# Mutating a nanobody against a Sulfobacillus DUF2442 protein

The target is a DUF2442 domain-containing protein from Sulfobacillus.

Target sequence: MHPPTRRIQRVFPIYPTYLLLEFDTGEYRIADFSAEVERGGKLFEPLKQWAFFRQVQVDEDQISIVWPNGLDVDPGVLYVESKPITIRQLMES

Starting nanobody, numbered sequentially along the chain: QVQLQESGGGLVQAGGSLRLSCAASGSISNLHRMGWYRQAPGKQRELVAAIKSDGRTRYANSVKGRFTISRDNAANTVYLQMNSLKPEDTAVYYCNVMYIIGGLRADEYWGQGTQVTVSS

All structures and binding outcomes described here are computed predictions, not measurements.

1. The first mutant carries I101→W in the nanobody's CDR3 loop, and predicted affinity rises. Neither side chain makes a steady contact with the target. The benefit may be indirect, since nearby G103 gains a backbone hydrogen bond to target E81. This mutant becomes the incumbent, the best design so far.

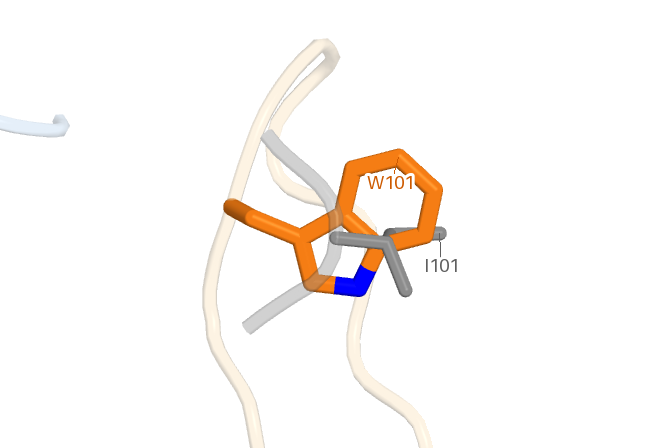
I101→W, with the old binder overlaid on the new pose and no target residue near enough to draw; close-ups show old side chains in gray, new ones in orange and target residues in blue. Only one of the repeated predictions is pictured each time, with dashes for its possible hydrogen bonds; the text follows the consensus of the predictions, so the two can differ.

2. With R56→Y in CDR2 and G102→S and G103→E in CDR3, predicted binding is reduced. R56 had formed a salt bridge with target D74 and hydrogen bonds to the backbone of Q62 and I63. The mutant cannot be placed reliably, so its contacts are unknown. Losing a positive charge and adding a negative one plausibly suits this acidic surface poorly. The incumbent stays.

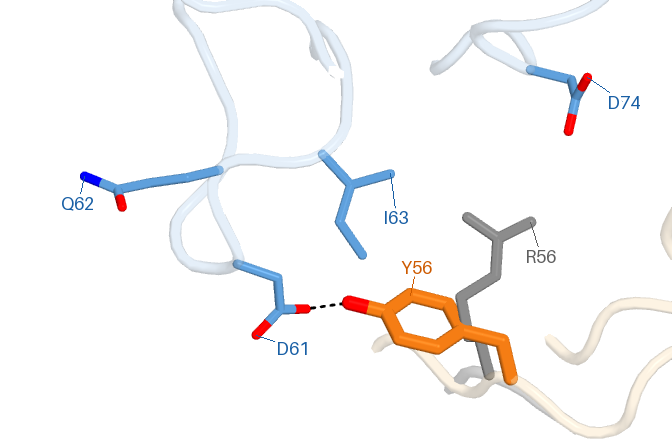
R56→Y beside target D61, Q62, I63 and D74.

3. R56→K alone weakens the modelled interaction. Lysine packs against target I63 but keeps neither the D74 salt bridge nor the backbone hydrogen bonds. Charge alone seems insufficient here, perhaps because arginine's broad guanidinium group can engage several partners at once. R56 is retained.

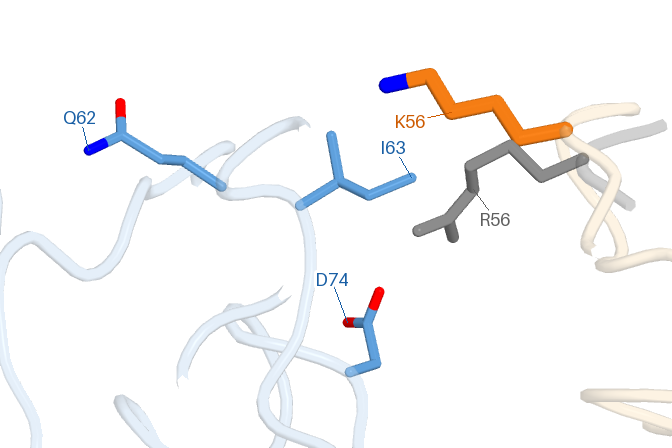
R56→K with target Q62, I63 and D74.

4. Combining K52→L in CDR2 with L104→Y and R105→G in CDR3 improves predicted binding. The pose shifts, and L52 packs on target D74 and P75, whereas lysine formed salt bridges with D72 and D74. Y104 and G105 only graze target A35, E36 and R39, giving up closer contacts. Removing R105 may relieve repulsion from target R39, but the contacts do not clearly explain the gain. All three mutations enter the incumbent.

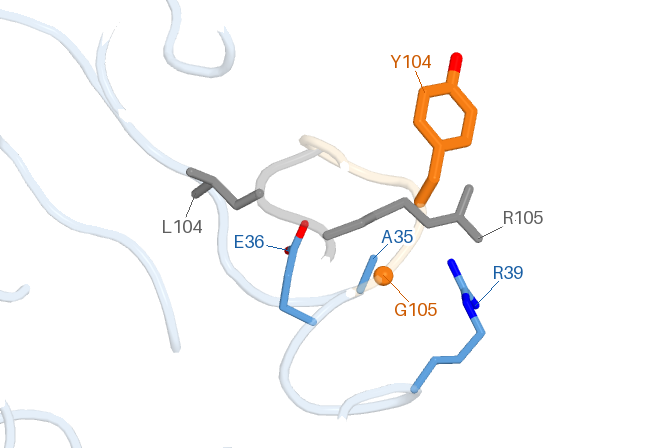
L104→Y and R105→G near target A35, E36 and R39, with the old binder overlaid on the new pose.

5. The CDR3 mutations I100→P, W101→A and A106→L together raise predicted affinity. P100 abandons isoleucine's packing on target F33, E36, F44 and V73, A101 remains peripheral, and L106 keeps a contact with target F44. As the pose shifts, binder H32 gains a hydrogen bond to target D72, and binder R33 bonds to the backbone of G70. Proline may help shape the loop, although no mutation can be credited separately. This mutant is the new incumbent.

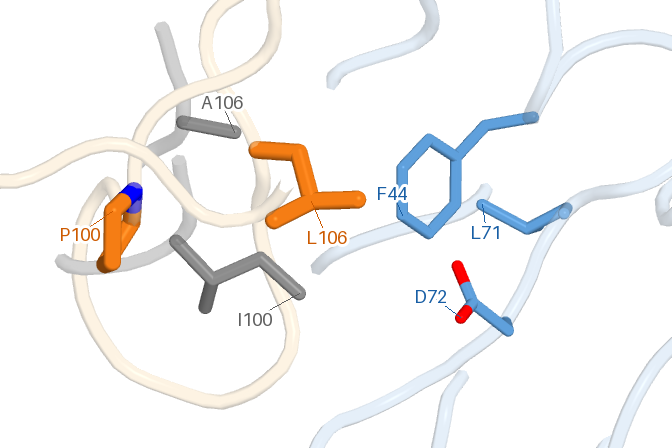
I100→P and A106→L near target F44, L71 and D72, with the old binder overlaid on the new pose.

6. Y99→K, also in CDR3, is favored by the calculation. Neither residue touches the target steadily, and binder Y104 loses its packing on target V77, so the contacts offer no explanation. Long-range attraction to the acidic target is one possibility. K99 is carried forward.

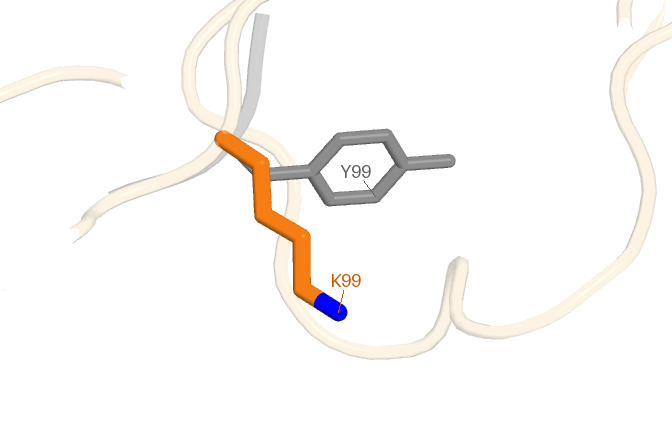
Y99→K, with no target residue near enough to draw.

7. A mutant with R33→Q in CDR1 and M98→A and L106→K in CDR3 ranks lower. Q33 loses arginine's salt bridge with target D72 and its hydrogen bond to the G70 backbone, while A98 loses methionine's packing on target L43. K106 packs on target F44 and L71 and forms its own salt bridge with D72, apparently without making up for those losses. The incumbent is kept.

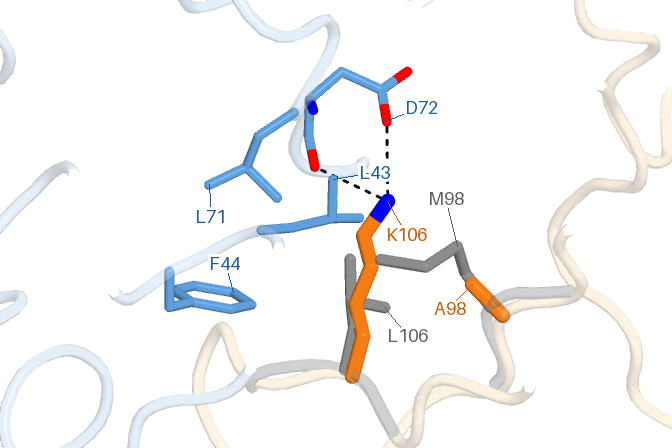
L106→K and M98→A with target L43, F44, L71 and D72.

8. Predicted binding is essentially unchanged by R33→K, G103→F and G105→Y. K33 preserves the links to target G70 and D72, although binder R58 loses its D72 salt bridge. Where the glycines made only glancing contact, F103 packs on target E81, and Y105 lies against E36, R39, G40 and F44, hydrogen bonding to the G40 backbone. The added contact brings no net predicted gain, and the mutations are not adopted.

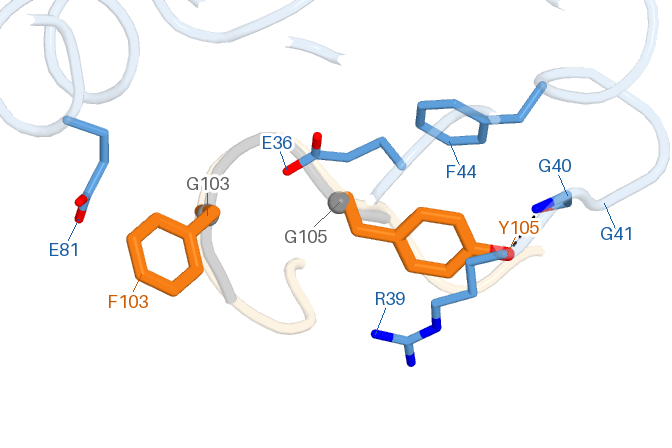
G105→Y and G103→F with target E36, R39, G40, G41, F44 and E81.

9. Y104→F leaves predicted affinity about the same. In the incumbent, Y104 now nestles among target A31, D32, F33, E36, L78 and E81, with a backbone hydrogen bond to E36. Phenylalanine keeps these contacts but loses the hydrogen bonds to the backbone of target E81 and S82. The ring therefore seems to matter more than the hydroxyl. Y104 remains.

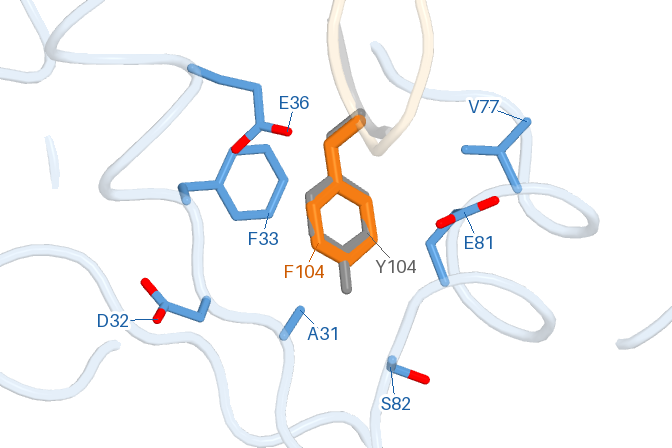
Y104→F among target A31, D32, F33, E36, V77, E81 and S82.

10. With G103→K, G105→T and L106→N, predicted affinity falls sharply. K103 packs on target E81 without forming a salt bridge, and T105 only brushes E36 and R39. Polar N106 gives up leucine's packing on target F44, and the H32 hydrogen bond to target D72 and R56 salt bridge to target D59 also disappear. Lost hydrophobic contact and an altered loop shape could both contribute. The incumbent stands.

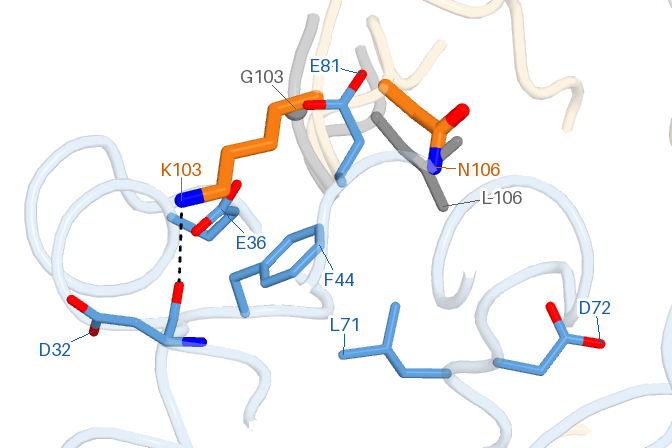
L106→N and G103→K with target D32, E36, F44, L71, D72 and E81.

11. The CDR2 mutations L52→H, R56→W and R58→E make the modelled interaction much weaker. In the incumbent, L52 scarcely meets target D72, but R56 forms salt bridges with D59 and D61, and R58 with D59 and D72. No dependable pose emerges for the mutant. Removing both arginines and facing these aspartates with a glutamate probably replaces attraction with repulsion. The mutant is discarded.

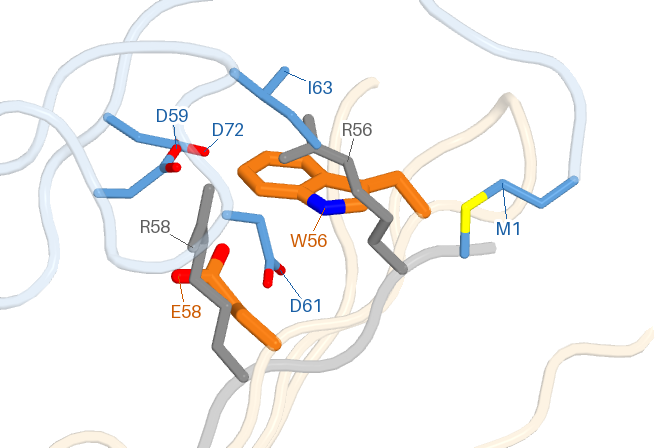
R56→W and R58→E with target M1, D59, D61, I63 and D72.

12. Y104→P is strongly disfavored by the calculation. Proline still touches target A31, F33, E36 and E81 but no longer packs on D32 or L78. It also lacks an amide hydrogen, and the backbone hydrogen bond to target E36 passes to binder G105. A small, rigid residue appears to be a poor substitute for the aromatic ring, and Y104 is kept.

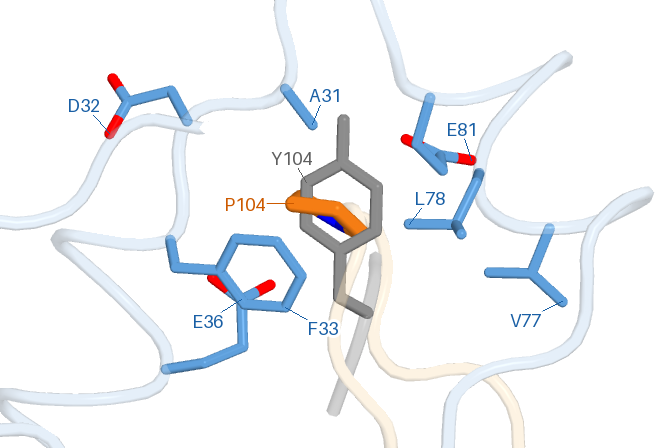
Y104→P among target A31, D32, F33, E36, V77, L78 and E81.

13. For A101→G, Y104→T and G105→Y, predicted binding is greatly reduced. The pose shifts, G101 has no steady contact, and T104 packs only on target E36 and R39. Y105 takes over much of the old tyrosine site, including target A31, F33, L78 and E81. Meanwhile, binder H32 loses its bond to target D72, and R56 trades target D59 and D61 for D74. Filling the site from the neighboring position may disturb the rest of the interface. The incumbent is unchanged.

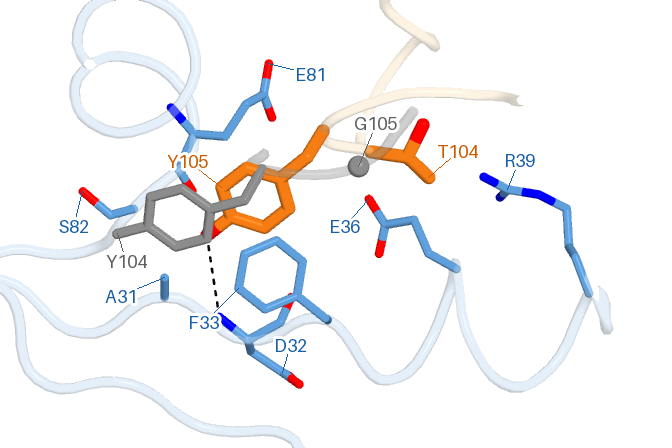
Y104→T and G105→Y with target A31, D32, F33, E36, R39, E81 and S82, the old binder overlaid on the new pose.

14. The combination R33→H, G102→S and Y104→F lowers predicted affinity. H33 hydrogen bonds to target D72 but loses the salt bridge and the G70 backbone bond. S102 adds a hydrogen bond to target R39, and F104 occupies the tyrosine site. Since Y104→F alone was neutral, the lost charge at position 33 is a likely cause, though S102 cannot be excluded. None of these mutations is kept.

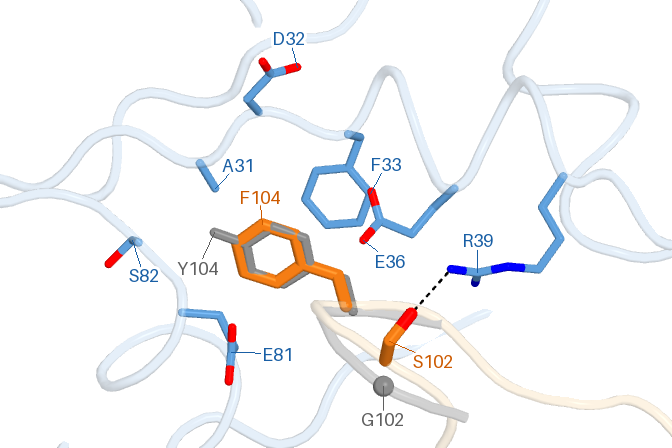
Y104→F and G102→S with target A31, D32, F33, E36, R39, E81 and S82.

15. The Y104→R mutant ranks far lower. Arginine forms a salt bridge with target E36 and hydrogen bonds to the backbone of D32 and E81, but loses packing on A31 and L78. The cost of burying a flexible, charged side chain in this partly hydrophobic site may outweigh its polar contacts. Tyrosine stays.

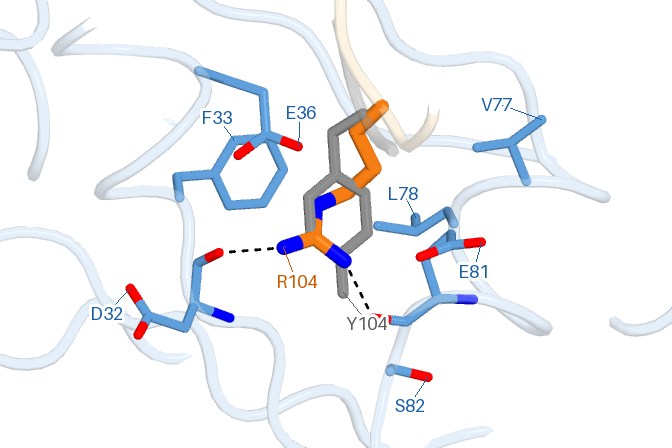
Y104→R among target D32, F33, E36, V77, L78, E81 and S82.

16. G102→D has no appreciable effect on predicted binding. Both residues only skim target E36, while binder Y104 gains packing on target V73. Position 102 seems peripheral enough to tolerate a negative charge. The incumbent is retained.

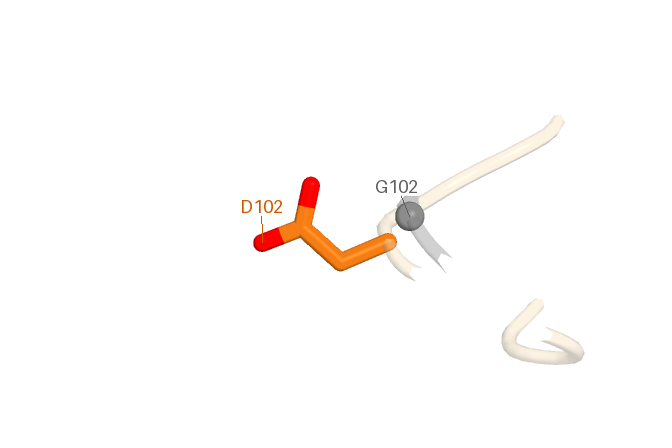
G102→D, with no target residue near enough to draw.

The best design overall is mutant 6, which ranks far above the start and has a confidently predicted interface. Its net mutations are K52→L, Y99→K, I100→P, I101→A, L104→Y, R105→G and A106→L.

Final sequence: QVQLQESGGGLVQAGGSLRLSCAASGSISNLHRMGWYRQAPGKQRELVAAILSDGRTRYANSVKGRFTISRDNAANTVYLQMNSLKPEDTAVYYCNVMKPAGGYGLDEYWGQGTQVTVSS

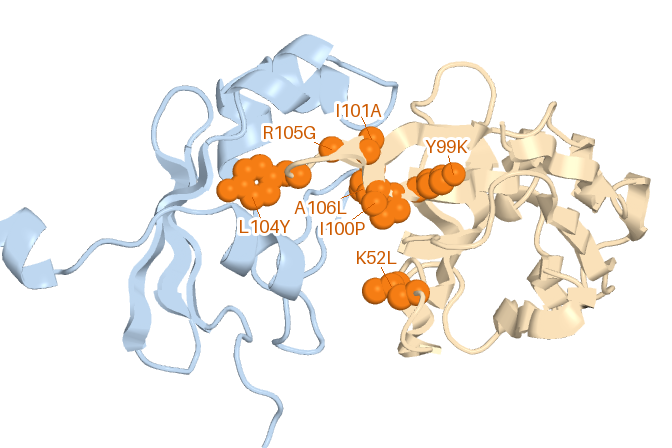
The final complex, with the target in pale blue, the binder in pale orange and side chains that differ from the start as orange spheres.

For this target, the predictions favor an aromatic residue, tyrosine or phenylalanine, at binder position 104, filling the site around target A31, F33, E36, L78 and E81. They also favor positive charges facing the acidic patch: binder R33 at target D72, R56 at D59 and D61, and R58 at D59 and D72. Lysine appears acceptable at 33, but arginine is preferred at 56.

Around target K42, L43 and F44, the modelled interface relies on packing from binder Y37, M98, L106 and W110, with E108 hydrogen bonding to the target backbone. Binder H32 adds a hydrogen bond to target D72, while K64 and D107 pair with target E60 and R39. Of these supporting positions, only 98 and 106 were varied, and never alone. K99 is favored despite having no steady contact.

The calculations argue against proline or arginine at 104 and against moving its ring to 105. Less directly, they disfavor uncharged residues at 33, removal of the CDR2 arginines, and polar replacements for L106.